# Nanobody design against ExbD

The target was biopolymer transporter ExbD from an Acidobacteriota bacterium: MRNRQQSQQSRTIVIQIVWTTNGQPPALKINQENVRWEDLETRLAEIYLKRAEKVAFVRGDADVDFQYVADVIDVAHHAGVERIGLLTEQPESGGE

The starting nanobody, numbered sequentially rather than by an antibody scheme, was: QVQLVESGGGLVQAGGSLRLSCAASGRTSSINLMGWFRQAQGKEREFVATIIVKVGSAYYTNSVKGRFTISRDDATNTVYLQMNSLKPEDTAIYYCAAITRLDGVILQDPSSYYYWGQGTQVTVSS

The predicted pose of the binder on its target:
């Protein structure tokens, strides 16, 4: 455990959900690489074929509808991601 | 601030069904995730299922997919775990757990869940 980070050659996968404009679906990035919604599952599956750890983080911009966050989590799960972290900057519940 | 109370555990034969309930009270409007973990004797607590409260999306550990269903009743702030086709290896104490803040959490990790119930025993006999 203590030297696990040194034995790992790849960085953590972060799927970013980037707000664009009201009424339009957000843009997506895997780390800093743009990806289309229809390509997300295939691209993640390709990435995770090469990785021992099946972990991804999902980060949504503050204005992104949370349903998009849930949709990305679904796609990641189907692509073989086993543990999914959230970095979403959502307001506290209650929406106040 | 949030209290969770599980019920519905018991003894059942293999192939049978049980429905667990987890009633939430207190500051329930702040709950963003509710889920179920289980701990068999001599083992660590493991993820079973979780539901995203805002949108109703559910996620399961692989060993229970197709057999267990997590659901939520907004009116009563109660989460259910319908467990079908039960196997002896499902025997465990089942815990309800909740998250109020989503940033930095991992859905499948018990360490991400701040609020916990006291647990309910499920025993599946062969």
């Amino acid at each position: 455990m203590r030297n696990r980070q040194q034995s790992q050659q790849s960085r953590t996968i972060v799927i970013q959900i980037v707000w664009t404009t009201n009424g339009q679906p957000p843009a997506l990035k895997i780390n800093q690489e743009n990806v289309r919604w229809e390509d997300l599952e295939t691209r993640l599956a390709e990435i995770y074929l090469k990785r021992a750890e099946k972990v991804a983080f999902v980060r949504g911009d503050a204005d992104v509808d949370f349903q998009y966050v849930a949709d990305v989590i679904d796609v990641a799960h189907h692509a073989g991601v086993e543990r999914i972290g959230l970095l979403t900057e959502q307001p506290e519940s209650g929406g106040e | 601030q949030v209290q969770l109370v599980e019920s519905g555990g018991g003894l059942v034969q293999a192939g049978g069904s049980l429905r667990l309930s987890c009633a939430a009270s207190g500051r329930t409007s702040s709950i963003n995730l509710m889920g179920w973990f289980r701990q068999a004797q001599g083992k660590e607590r493991e993820f079973v299922a979780t539901i995203i409260v805002k949108v109703g999306s559910a996620y399961y550990t692989n060993s229970v997919k197709g057999r267990f269903t997590i659901s939520r009743d907004d009116a009563t702030n109660t989460v259910y775990l319908q467990m079908n086709s039960l196997k002896p290896e499902d025997t465990a104490i089942y815990y309800c757990a909740a998250i109020t803040r989503l940033d930095g959490v991992i859905l499948q990790d018990p360490s991400s869940y701040y609020y916990w119930g006291q647990g309910t025993q499920v025993t599946v006999s062969s």

All structures and binding effects here are model predictions, so experiments might show something different.

Candidate 1. The first swap was V to I at position 105 of the binder, in CDR3. The valine lay against target L86 and was hydrogen-bonded to it, backbone to backbone. The swap was predicted to boost binding, and this candidate became the reference. Isoleucine made the same contacts. It probably covered L86 a little better while keeping the branched beta carbon that suits a strand-like backbone.

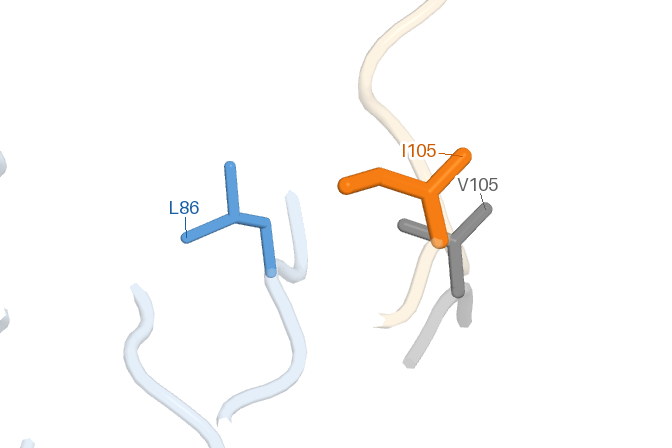
V to I at binder position 105 beside target L86, with the old side chain in gray, the new one in orange and the target's residues in blue. Each close-up shows one of several predicted models, with close polar atoms joined by dashes; the discussion ignores those that don't recur across predictions.

Candidate 2. In CDR2, Y to G at position 59 removed a tyrosine that rested on target I73 and D74 and hydrogen-bonded to the backbone of A70, all in a helix. This was computed to be highly unfavorable, and the reference stayed unchanged. The complex could not be modelled with confidence. With no side chain, glycine presumably left the helix face uncovered and may also have loosened the binder's backbone.

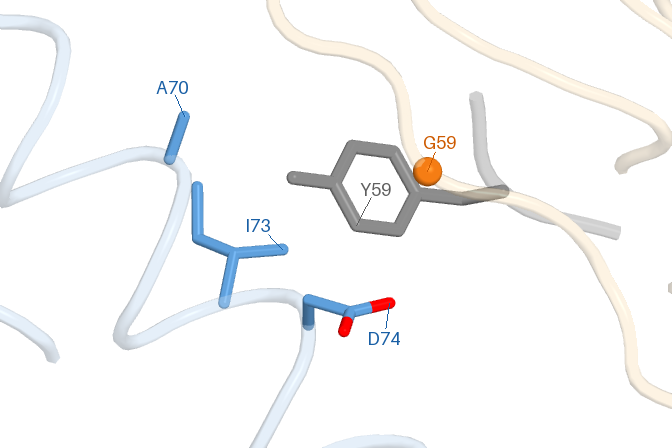
Y to G at binder position 59, with target A70, I73 and D74.

Candidate 3. The swap was L to D at position 102 in CDR3, where leucine touched target F66 and L86. Predicted binding was greatly diminished, so the swap was dropped. No reliable binding arrangement emerged. The likely cause was the cost of taking a charged group out of water and setting it against nonpolar side chains.

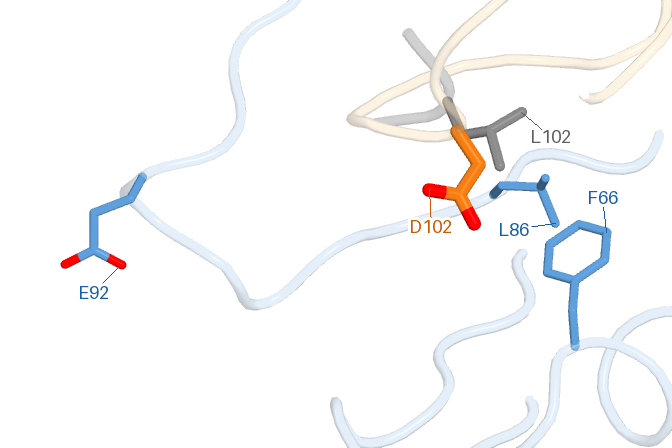
L to D at binder position 102, with target F66, L86 and E92.

Candidate 4. This candidate carried G to F at position 104 in CDR3. The glycine's contact was a hydrogen bond between its backbone and that of target L86. The swap was computed to be unfavorable and was not kept. Phenylalanine preserved that bond and reached target L87, but binder L102 lost contact with target L86, and binder D103 lost its hydrogen bonds to target T88. Making room for the ring seemed to displace its neighbors.

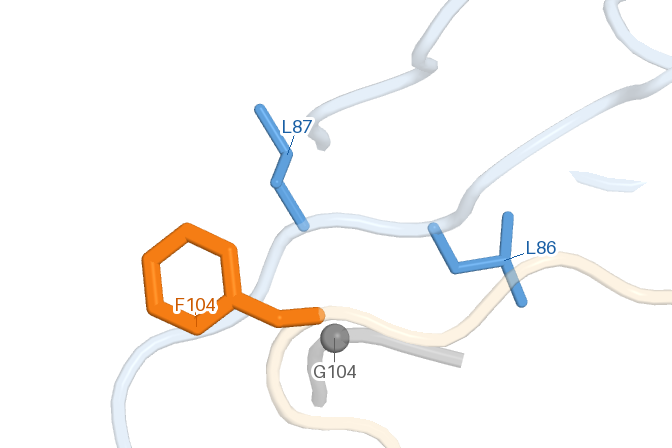
G to F at binder position 104, with target L86 and L87.

Candidate 5. Next came Q to D at position 108 in CDR3. The glutamine lay along target R83 and hydrogen-bonded to the backbone of I84. The change was predicted to diminish binding, and the reference stood. Aspartate formed a salt bridge with R83 but gave up the I84 bond. Binder Y59 gained contact with target H77, while binder I52 and L102 parted from target A70 and L86, respectively. The new charge pair apparently did not repay these losses.

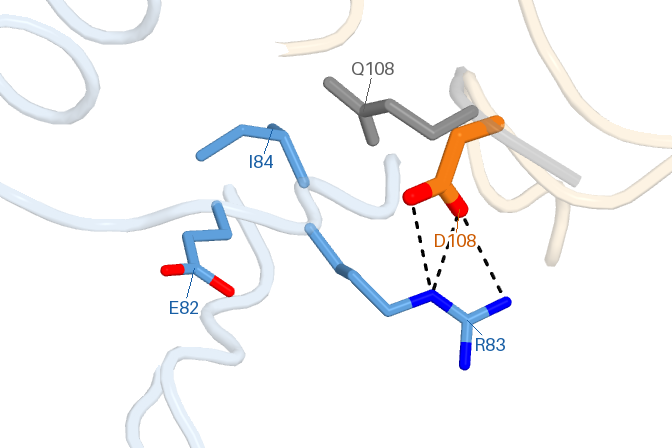
Q to D at binder position 108, with target E82, R83 and I84.

Candidate 6. The swap L to I at position 102 altered the branching of the side chain that met target F66 and L86. It came out as unfavorable in the computation and was discarded. Isoleucine kept those partners and added target T88. Elsewhere, binder L107 traded target L86 for I84, and binder I52 lost target A70. Branching nearer the backbone may have shifted how the whole nonpolar cluster fitted together.

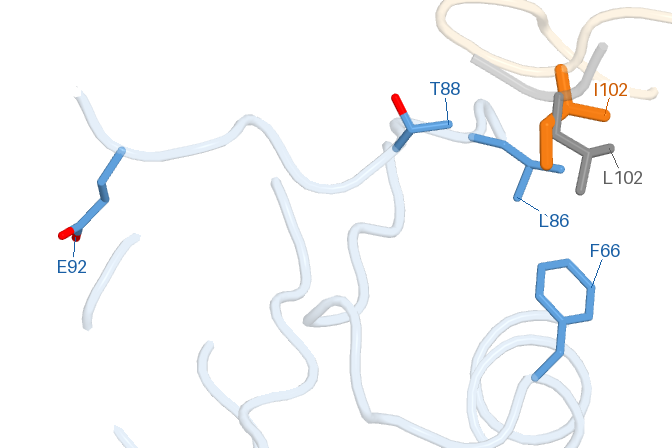
L to I at binder position 102, with target F66, L86, T88 and E92.

Candidate 7. With D to N at position 103 in CDR3, an amide replaced an acid that touched target T88 and hydrogen-bonded to its side chain and backbone. Predicted binding was essentially unchanged, and the reference kept its aspartate. Asparagine still touched T88 and bonded to its backbone, though no longer to its side chain. Neither the charge nor that bond appeared to matter much.

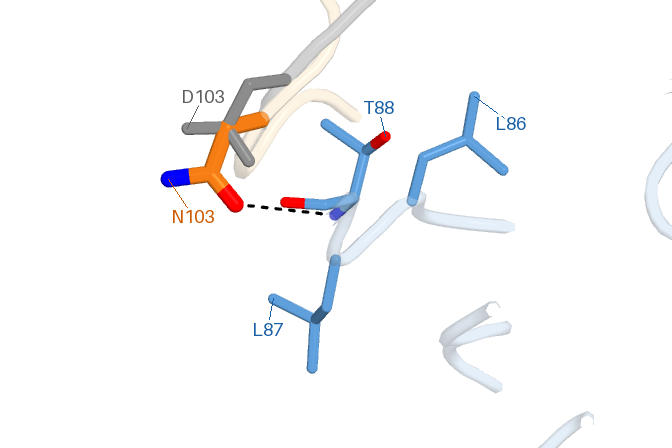
D to N at binder position 103, with target L86, L87 and T88.

Candidate 8. The swap was I to T at position 106 in CDR3. Isoleucine spanned target F57, R83 and G85, on the target's strands. This was predicted to diminish binding sharply and was not adopted. Of those partners, threonine retained only G85. Being smaller and more polar, it was probably unable to cover the F57 ring and the nonpolar stem of R83.

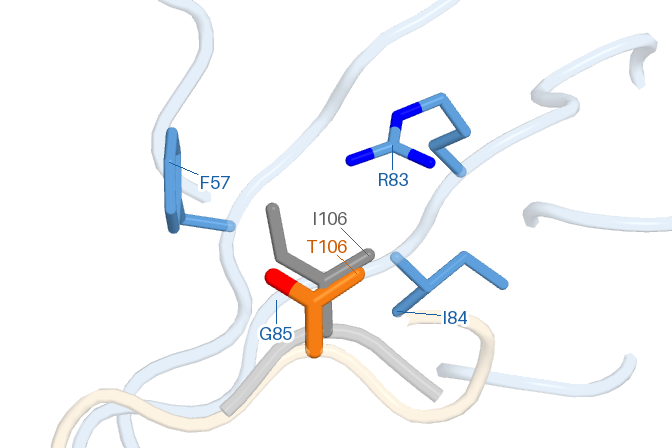
I to T at binder position 106, with target F57, R83, I84 and G85.

Candidate 9. Here G to V at position 104 added a small branched side chain where the binder's backbone paired with target L86. The computed effect was strongly unfavorable, and glycine stayed. The model gave no dependable placement for the binder. Valine carries its bulk right beside the main chain, which may have suited this spot even less than the phenylalanine ring had.

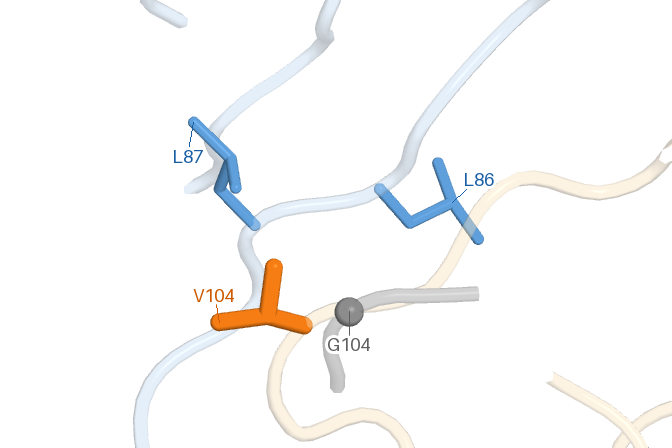
G to V at binder position 104, with target L86 and L87.

Candidate 10. The swap L to V at position 102 shortened the side chain in contact with target F66 and L86. A large drop in binding was predicted, so leucine remained. Valine touched L86 but no longer reached F66, and binder I52 lost target A70. Being nonpolar was evidently not enough, and the position seemed to need the length to link the target's helix and strand.

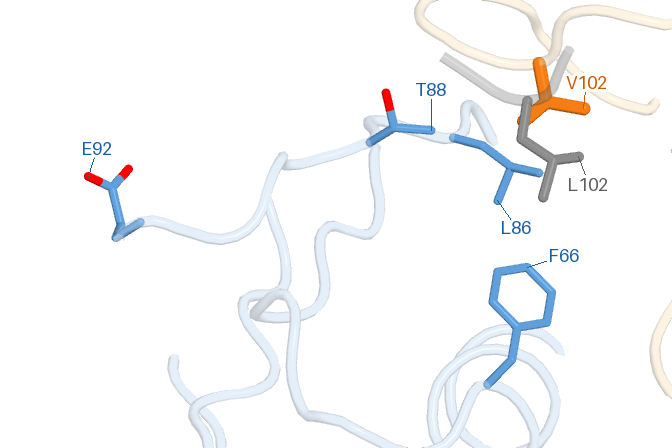
L to V at binder position 102, with target F66, L86, T88 and E92.

Candidate 11. This candidate had I to L at position 105, where isoleucine leaned on target L86 and paired with its backbone. The swap was computed to be very unfavorable and was set aside. Leucine made the same contacts, and the only loss was binder D103's packing against target T88, which hardly explained so large an effect. A preference for beta branching, shared by valine and isoleucine, was one possibility.

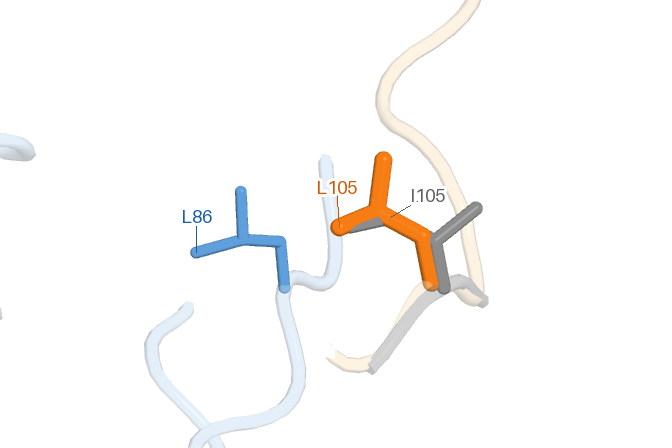
I to L at binder position 105, with target L86.

Candidate 12. The swap was Y to M at position 59, replacing the ring that covered target I73 and D74 and bonded to the A70 backbone. It was computed to be roughly neutral, and tyrosine was retained. Methionine touched only I73, while binder L107 gained contact with target I84. Taken with the glycine result, this suggested that nonpolar bulk over I73 mattered more than the hydrogen bond.

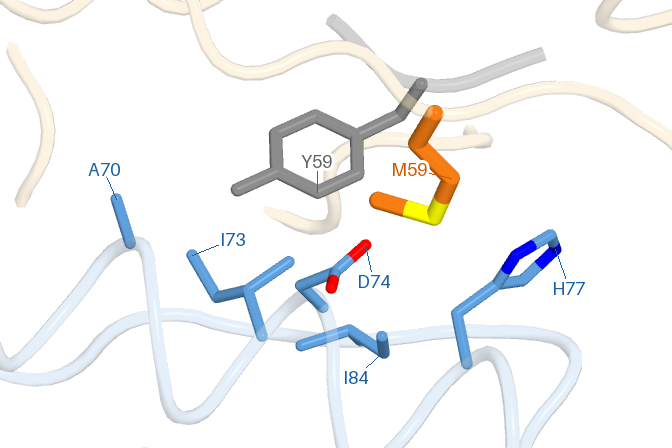
Y to M at binder position 59, with target A70, I73, D74, H77 and I84.

Candidate 13. In CDR3, L to V at position 107 trimmed a residue that sat against target I73 and L86 and shared a backbone hydrogen bond with I84. The swap was predicted to diminish binding greatly and went no further. The binder's position on the target became uncertain. Valine was probably too short to fill the space between helix and strand.

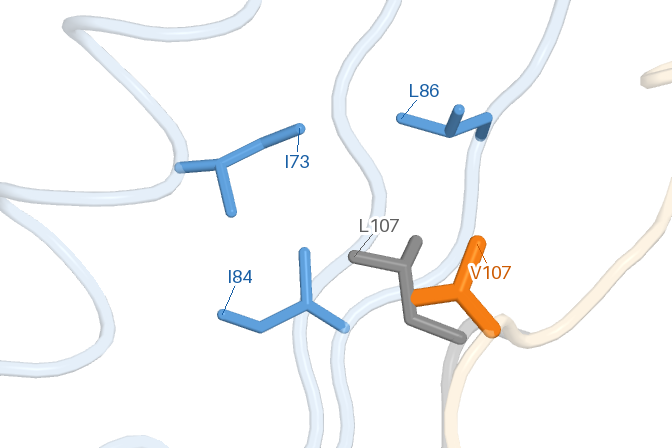
L to V at binder position 107, overlaid on the reference's pose, with target I73, I84 and L86.

Candidate 14. The swap L to M at position 102 put an unbranched side chain where leucine met target F66 and L86. This was computed to be unfavorable, leaving the reference as it was. Methionine reached the same partners, but binder I52 lost target A70 and binder Y59 lost target D74. Leucine's particular shape may have helped keep CDR2 seated on the helix.

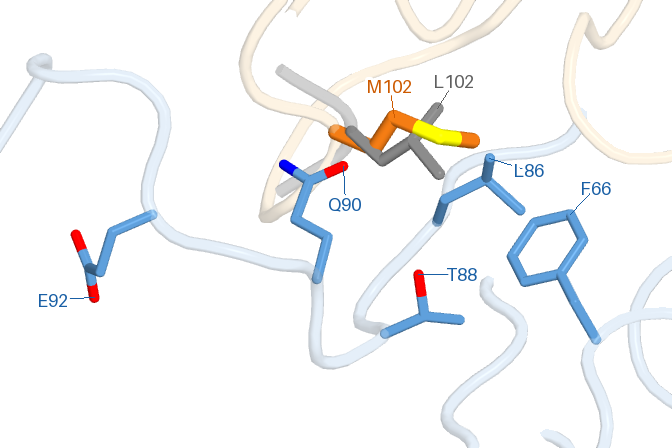
L to M at binder position 102, with target F66, L86, T88, Q90 and E92.

Candidate 15. Next was Q to F at position 108, replacing the glutamine that touched target R83 and bonded to the I84 backbone. Binding was predicted to diminish, and the swap was not carried forward. The ring lay against target H77 and I84 instead. Binder V55 gained target F66, while binder I106 lost target G85. Like aspartate, phenylalanine lacked the hydrogen bond to I84, pointing to that bond as glutamine's likely advantage.

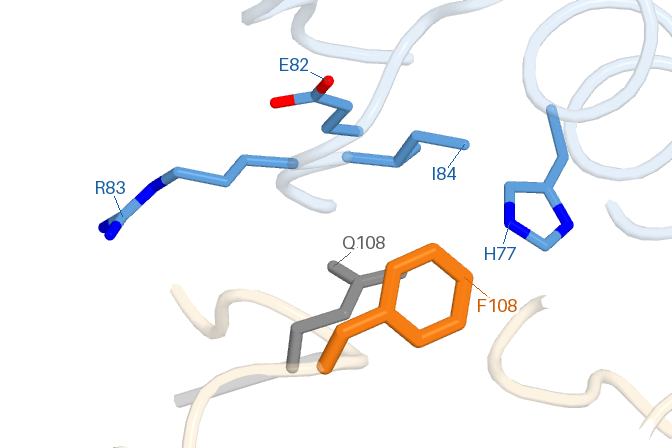
Q to F at binder position 108, with target H77, E82, R83 and I84.

Candidate 16. This candidate carried G to Y at position 104, the residue that touched target L86 through its backbone alone. The computed effect was unfavorable, so the reference held. Tyrosine kept the backbone bond and reached target F57 and L87, but binder D103 lost its packing on target T88 and its bond to that residue's backbone. As with phenylalanine, the added contacts seemed to come at a neighbor's expense.

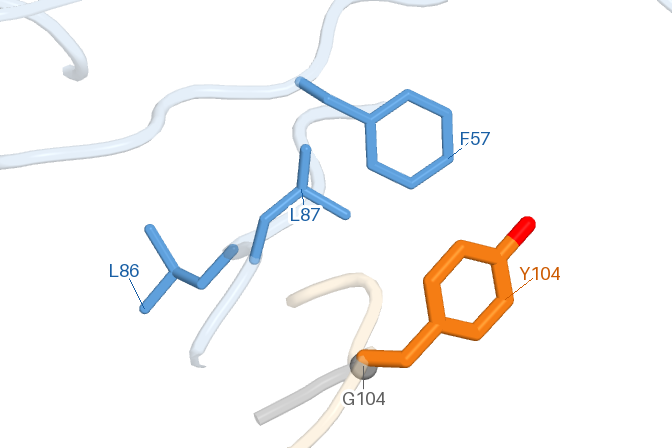
G to Y at binder position 104, with target F57, L86 and L87.

Candidate 17. The swap was D to W at position 109 in CDR3, where aspartate formed a salt bridge with target R83. It was predicted to diminish binding severely and was rejected. No trustworthy model of the complex resulted. Tryptophan removed the negative charge and added considerable bulk, and this candidate could not separate the two effects.

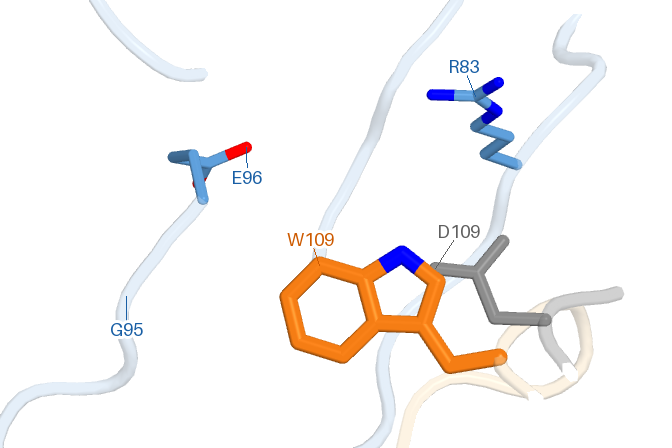
D to W at binder position 109, with target R83, G95 and E96.

Candidate 18. With D to M at position 103, a nonpolar side chain replaced the aspartate that touched and hydrogen-bonded to target T88. The swap was computed to be favorable, and this candidate became the reference. Methionine gave up the hydrogen bonds but lay against both L87 and T88 in the target's loop. Covering that surface was probably worth more than polar bonds for which water could compete.

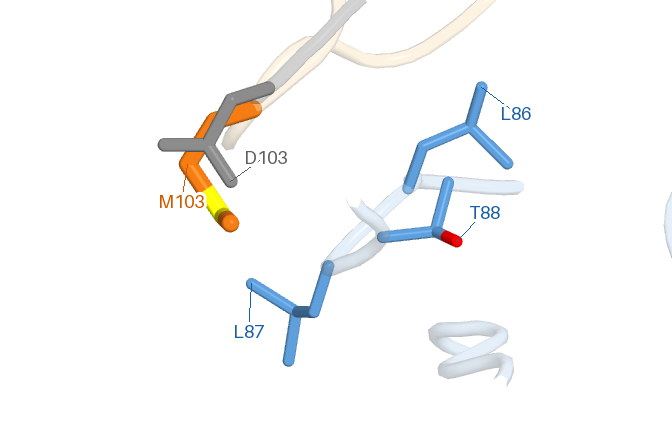
D to M at binder position 103, with target L86, L87 and T88.

Candidate 19. On the new reference, D to G at position 109 removed the side chain that paired with the charge of target R83. This was predicted to diminish binding heavily, and aspartate was kept. Glycine made almost no contact with R83. Since very large and very small replacements both fared badly, the lost salt bridge was the likeliest common cause.

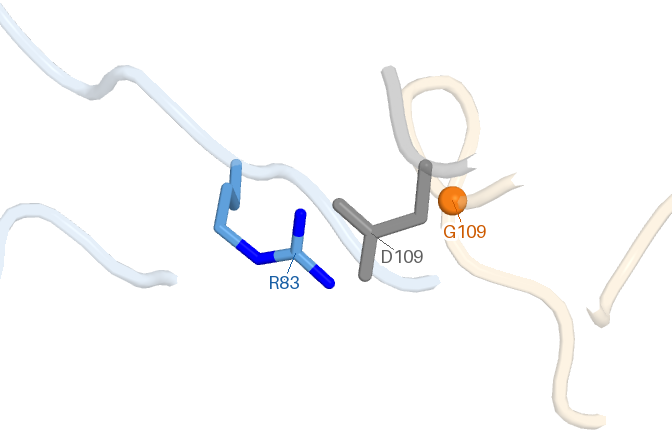
D to G at binder position 109, with target R83.

The best design overall was candidate 18, which combined V to I at position 105 with D to M at position 103. It was predicted to bind far better than the starting nanobody, with moderate confidence in the modelled interface.

Its sequence was: QVQLVESGGGLVQAGGSLRLSCAASGRTSSINLMGWFRQAQGKEREFVATIIVKVGSAYYTNSVKGRFTISRDDATNTVYLQMNSLKPEDTAIYYCAAITRLMGIILQDPSSYYYWGQGTQVTVSS

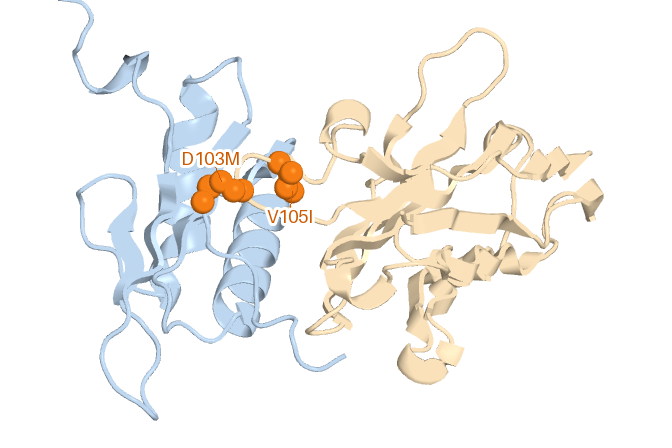
The whole final complex, with the target in pale blue, the binder in pale orange and the side chains that differ from the start as orange spheres.

For this target, the predictions favored a CDR3 that ran alongside the strand from target R83 to L86, with binder positions 104, 105 and 107 pairing with its backbone. They favored leucine at binder positions 102 and 107, linking target L86 to F66 and I73 on the helix. Isoleucine was preferred at binder position 105, against target L86, and at 106, over target F57, R83 and G85. At binder position 103, nonpolar methionine against target L87 and T88 did better than an acid or amide, while 104 did best as glycine.

The polar residues worth keeping in the models were binder Q108, bonded to the target I84 backbone, and binder D109, paired with target R83. In CDR2, position 59 appeared to need a sizeable side chain over target I73, with tyrosine and methionine serving about equally.

The predictions argued against shortening the nonpolar side chains at binder positions 59, 102, 106 and 107, placing a charge at 102, adding bulk at 104 or removing the acid at 109. They also disfavored exchanging leucine and isoleucine at 102 or 105, where shape seemed to matter as well as nonpolar character.